# Designing a minibinder for a Salinimicrobium DUF427 protein

A phenylalanine on a β-strand, with a second phenylalanine and a loop proline nearby, marks the site on this target, the DUF427 domain-containing protein from Salinimicrobium. The binder is a 64-residue miniprotein. All structures and outcomes here are computed predictions, plausible but untested by experiment.

Target sequence: MKAIWHNVILAESDKTKIVEDKHYFPPDSINSEYFLLSDTHSQSPFGKASYFDVQVGDHRKADAALFYPNPDANSSEIKNHVTFLKEIEIKE

Starting binder: MTPEQYGKQEYRRLIAALGGEKARRLHREAVLYYMDIMSAIMSGESDAAVRRMVDEIIAKLARQ

That phenylalanine is F67, and its neighbours are F52 and P69. The binder's second helix covers them with V31, Y34, M35, M38, S39 and M42, while E4 and K8 on its first helix form salt bridges with target K48 and D39, respectively. Each round mutates the reference, meaning the best binder so far.

## 1. What does D36Q do?

Predicted affinity holds level, and the starting design remains the reference. On helix 2, binder D36 only grazes target N80, and glutamine finds no lasting partner, so the charge here seems to matter little.

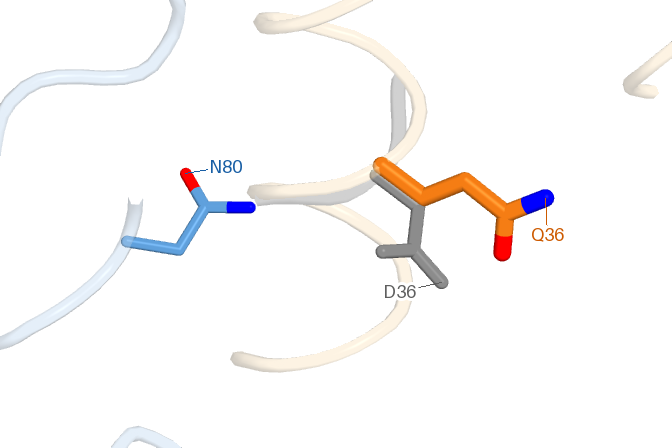
D36Q is shown near target N80, with the old side chain gray, the new one orange and the target blue. Dashes in these pictures mark polar contacts in a single prediction; the text counts only contacts that most of the models share.

## 2. What happens with Q5V and M35E together?

Computed binding goes down sharply, and both mutations are dropped. Binder Q5, on helix 1, merely brushes target D39, whereas M35 rests against target F52, F67 and N80. The variant cannot be placed reliably. Burying a charge against aromatic rings is the likely cost, though neither mutation is tested alone.

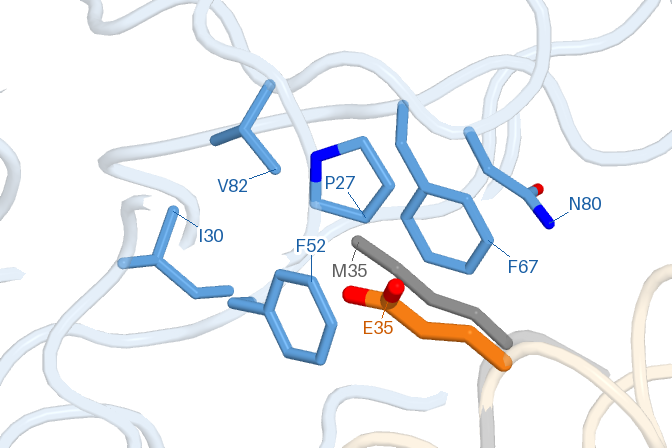
M35E is laid onto the earlier design's pose, among target F52, F67 and N80.

## 3. How does M42E fare?

The modelled interaction gets stronger, and this variant becomes the reference. Like methionine, the glutamate on helix 2 lies against target K48 and P69 and has a backbone hydrogen bond with N70. It adds a salt bridge to K48, which probably explains the gain.

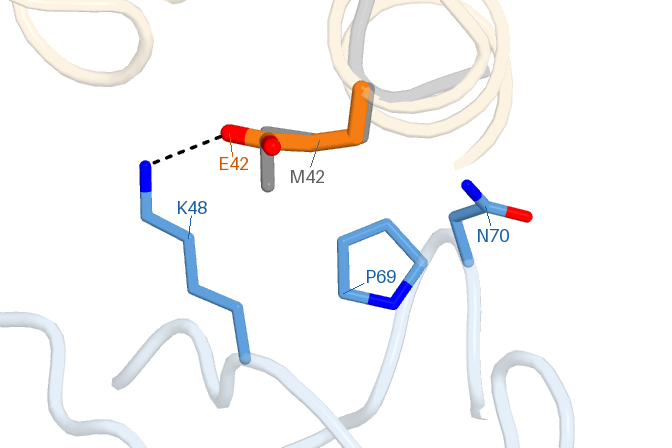
M42E appears with target K48, P69 and N70.

## 4. What comes of A30F?

Predicted affinity hardly moves, so alanine stays. Neither side chain at this helix 2 position engages the target steadily, which suggests the ring has nothing to cover. Next door, binder V31 loses its contact with target I30.

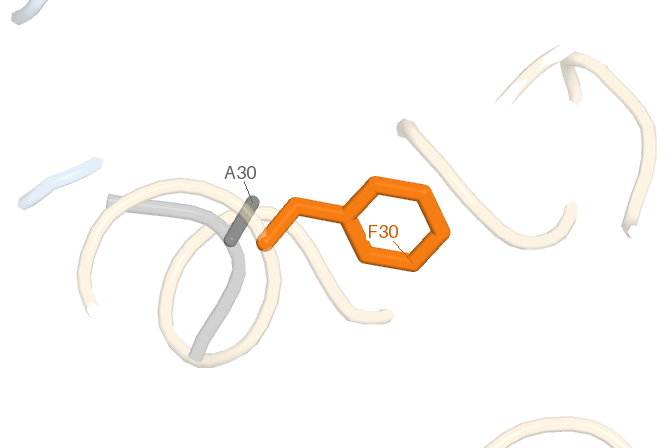
A30F is shown with no target residue close enough to draw.

## 5. What is the effect of V31N?

Predicted affinity falls, and valine is kept. Binder V31 nestles against target I30, S32 and F52. Asparagine preserves those contacts and adds a hydrogen bond to S32, but that apparently fails to repay the cost of taking a polar amide out of water beside hydrophobic groups.

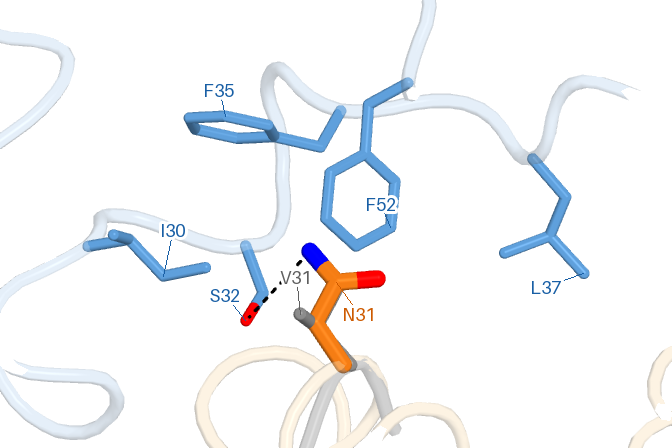
V31N is drawn among target I30, S32, F35 and F52.

## 6. Where does M38F lead?

The modelled interaction gets much weaker, and the mutation is discarded. Binder M38 lies across target F67 and P69, but with phenylalanine no dependable bound arrangement emerges. A rigid ring may not fit where a flexible chain does.

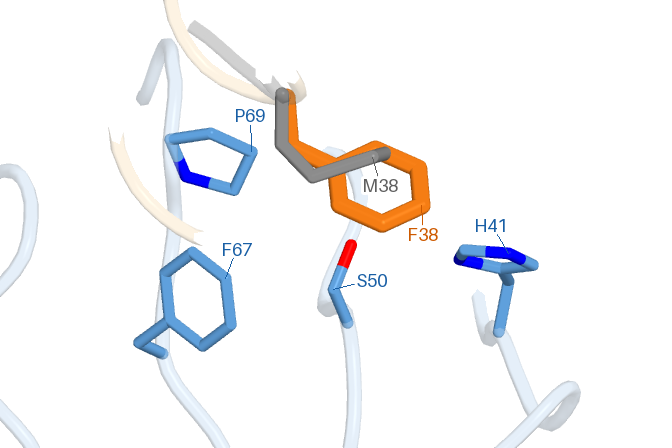
M38F is seen beside target H41, S50, F67 and P69.

## 7. What do L18S and L32F do as a pair?

Computed binding goes up greatly, and both mutations enter the reference. Binder position 18, in a loop, has no stable contact with the target before or after. On helix 2, L32 touches target P27, while F32 leans on I30 and S32 instead.

Elsewhere, binder K8 gains a hydrogen bond to the backbone of target S38, and binder R28 settles against target E33. Binder E4 loses its salt bridge to target K48, and binder V31 parts from target I30. The broader ring may help reseat the helix, but neither mutation can take the credit alone.

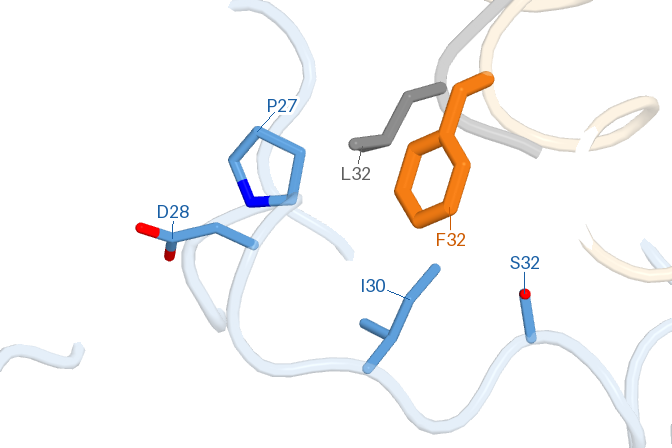
L32F is shown with target P27, D28, I30 and S32.

## 8. How does the design respond to V31I?

The modelled interaction is about as strong as before, and V31 remains. Isoleucine meets the same target residues, S32, F35 and F52, while binder M35 loses touch with target P27. There appears to be room for a slightly larger hydrophobic group, but no reward for it.

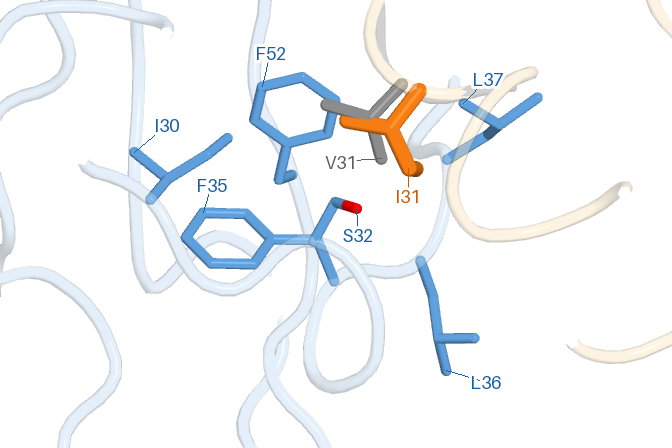
V31I appears among target S32, F35 and F52.

## 9. What follows from M35I?

Computed binding is essentially unchanged, so methionine stays. Isoleucine keeps the contacts with target F52, F67 and N80 but misses P27. Binder H27 now touches target L36, binder Y34 gains a hydrogen bond to the target backbone at S38, and binder S39 loses its own at P69. Covering the aromatic rings seems to matter more than the exact shape that covers them.

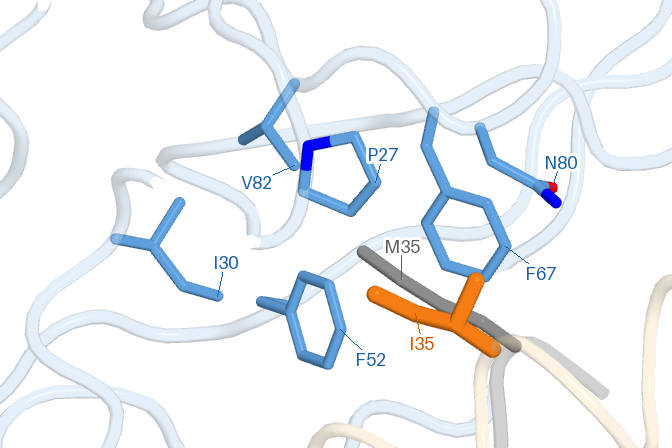
M35I is drawn with target P27, F52, F67 and N80.

## 10. What about M35L with S39E?

Predicted affinity falls steeply, and neither is carried forward. In the reference, binder M35 covers target P27, F52, F67 and N80, and binder S39 hydrogen-bonds to target K79 and the backbone of P69. The variant has no trustworthy placement. Since position 35 tolerates isoleucine, the larger, charged glutamate at 39 is the likelier cause, although leucine may contribute.

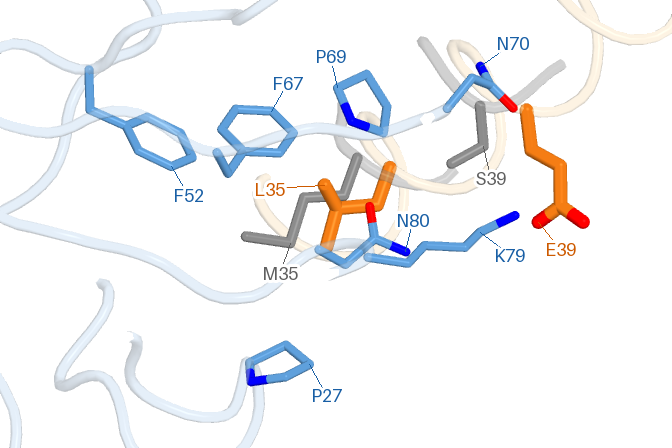
M35L and S39E are shown with target F52, F67, P69, K79 and N80.

## 11. What does H27N change?

Predicted affinity stays much the same, and the reference stands. On helix 2, binder H27 only skims target S32 and L36. Asparagine makes a hydrogen bond to the backbone of target F35, perhaps merely replacing one with water.

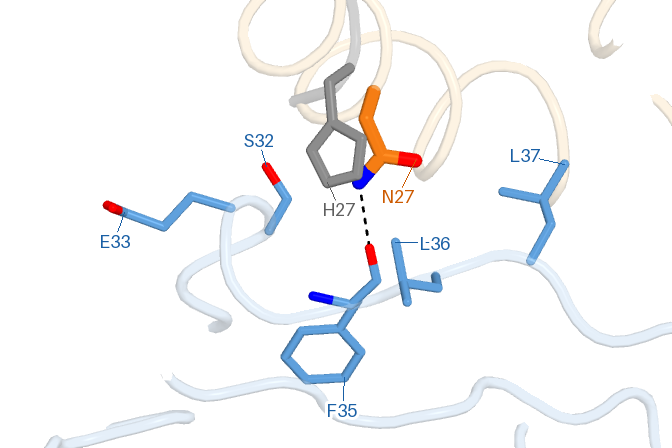
H27N is seen near target S32, F35 and L36.

## 12. How does F32I turn out?

Computed binding holds steady, and F32 is retained. The ring's contacts with target I30 and S32 give way to a faint touch on P27, while binder V31 regains target I30. That may compensate, and it suggests the gain in round 7 does not require an aromatic residue here.

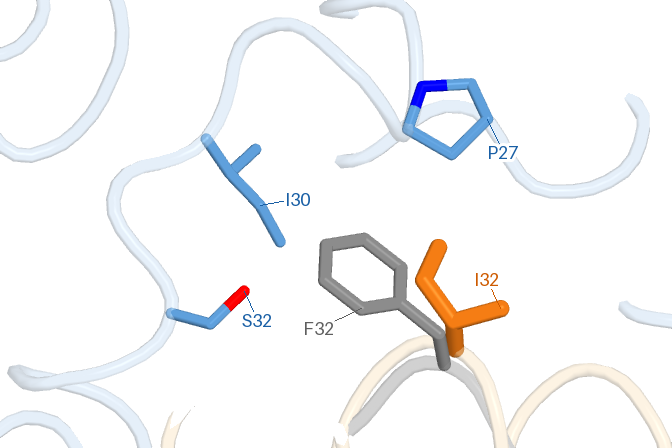
F32I appears beside target P27, I30 and S32.

## 13. What results from E4N plus S39M?

The modelled interaction gets far weaker, and the pair is set aside. On helix 1, the hydrogen bond from binder E4 to target H41 fades to a glancing contact. Methionine at 39 presses on target P69, K79 and N80 but lacks serine's hydrogen bonds.

As in round 9, binder H27 and Y34 gain contacts and position 35 loses target P27. The missing hydrogen bonds are therefore the more plausible cause, though the two mutations cannot be separated.

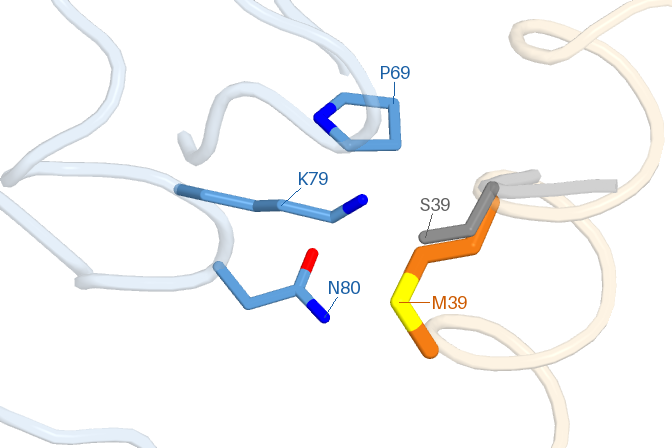
S39M is drawn with target P69, K79 and N80.

## 14. What does M38V bring?

Computed binding goes down a long way, so M38 stays. Methionine reaches target H41, F67 and P69, whereas valine falls short of H41. Binder M35 also loses target P27, and binder S39 its hydrogen bond to target P69. Together with M38F, this suggests a need for both reach and flexibility.

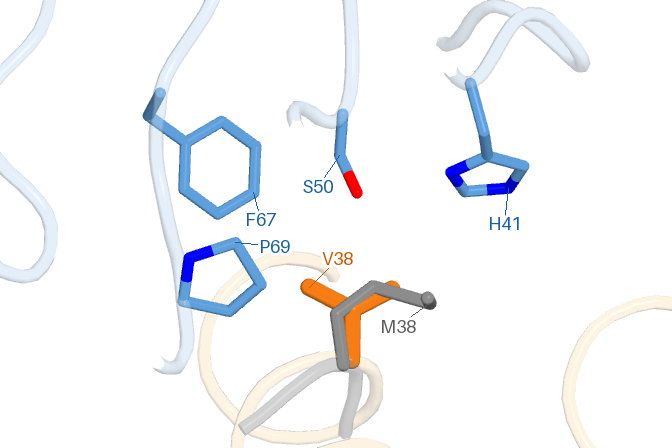
M38V is shown among target H41, S50, F67 and P69.

## 15. How does S39Y play out?

Predicted affinity falls heavily, and serine is kept. Tyrosine lies on target P69 and N70, giving up the hydrogen bonds to P69 and K79. Binder M38 loses target F67, and binder E42 its salt bridge to target K48. Every larger residue tried at 39 accompanies a large loss, which points to a tight space, though only tyrosine is tested alone.

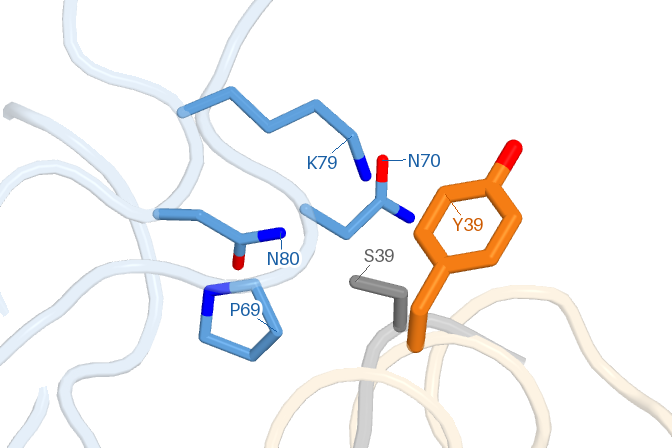
S39Y is seen with target P69, N70, K79 and N80.

## 16. What is the result of H27Q?

Predicted affinity rises, and the variant becomes the reference. Histidine's light contacts with target S32 and L36 disappear, and glutamine forms no persistent ones. The contacts do not explain this gain.

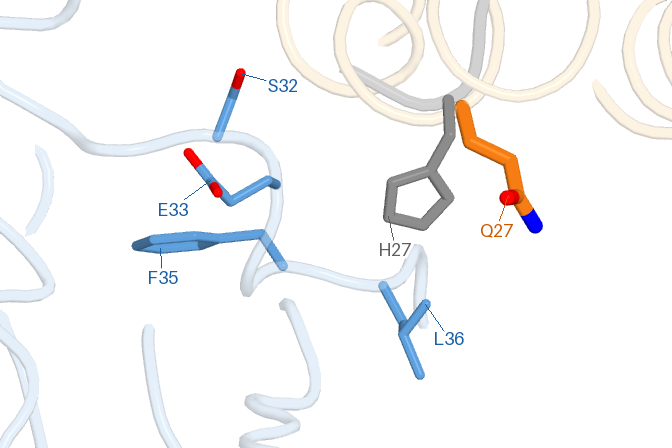
H27Q appears near target S32, E33, F35 and L36.

## Which design comes out best?

The best design carries L18S, H27Q, L32F and M42E. Its predicted binding is far stronger than the starting binder's, and its interface is modelled with confidence.

Final binder: MTPEQYGKQEYRRLIAASGGEKARRLQREAVFYYMDIMSAIESGESDAAVRRMVDEIIAKLARQ

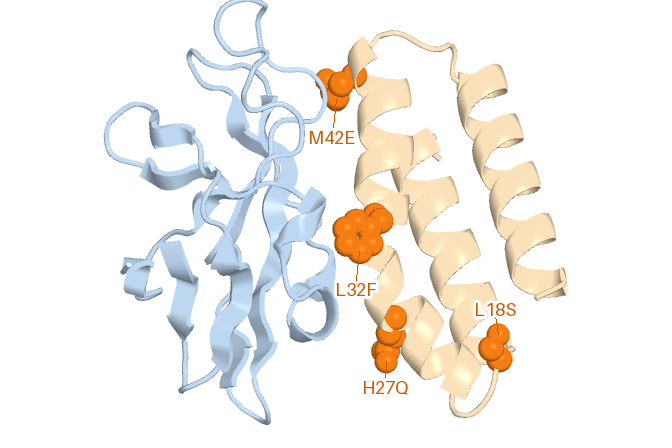
The final complex shows the target in pale blue and the binder in pale orange, with side chains that differ from the start as orange spheres.

## What does this target want from a binder?

The predictions favor a helix that lays a hydrophobic face over target F52, F67 and P69. On the binder, that means valine or isoleucine at 31, methionine or isoleucine at 35, and a long, flexible methionine at 38. Y34 shares this face but is never varied, and position 32 accepts phenylalanine or isoleucine.

Around that face, they favor a small serine at 39 to hydrogen-bond with the backbone of target P69, and glutamate at 42 to pair with target K48. Binder E4 and K8 add polar links to target H41, S38 and D39. Glutamine at 27 is favored for unclear reasons, and serine at 18 is never tested alone.

The predictions argue against a polar residue at 31, a ring or short branched chain at 38, bulk at 39 and, less certainly, a charge at 35.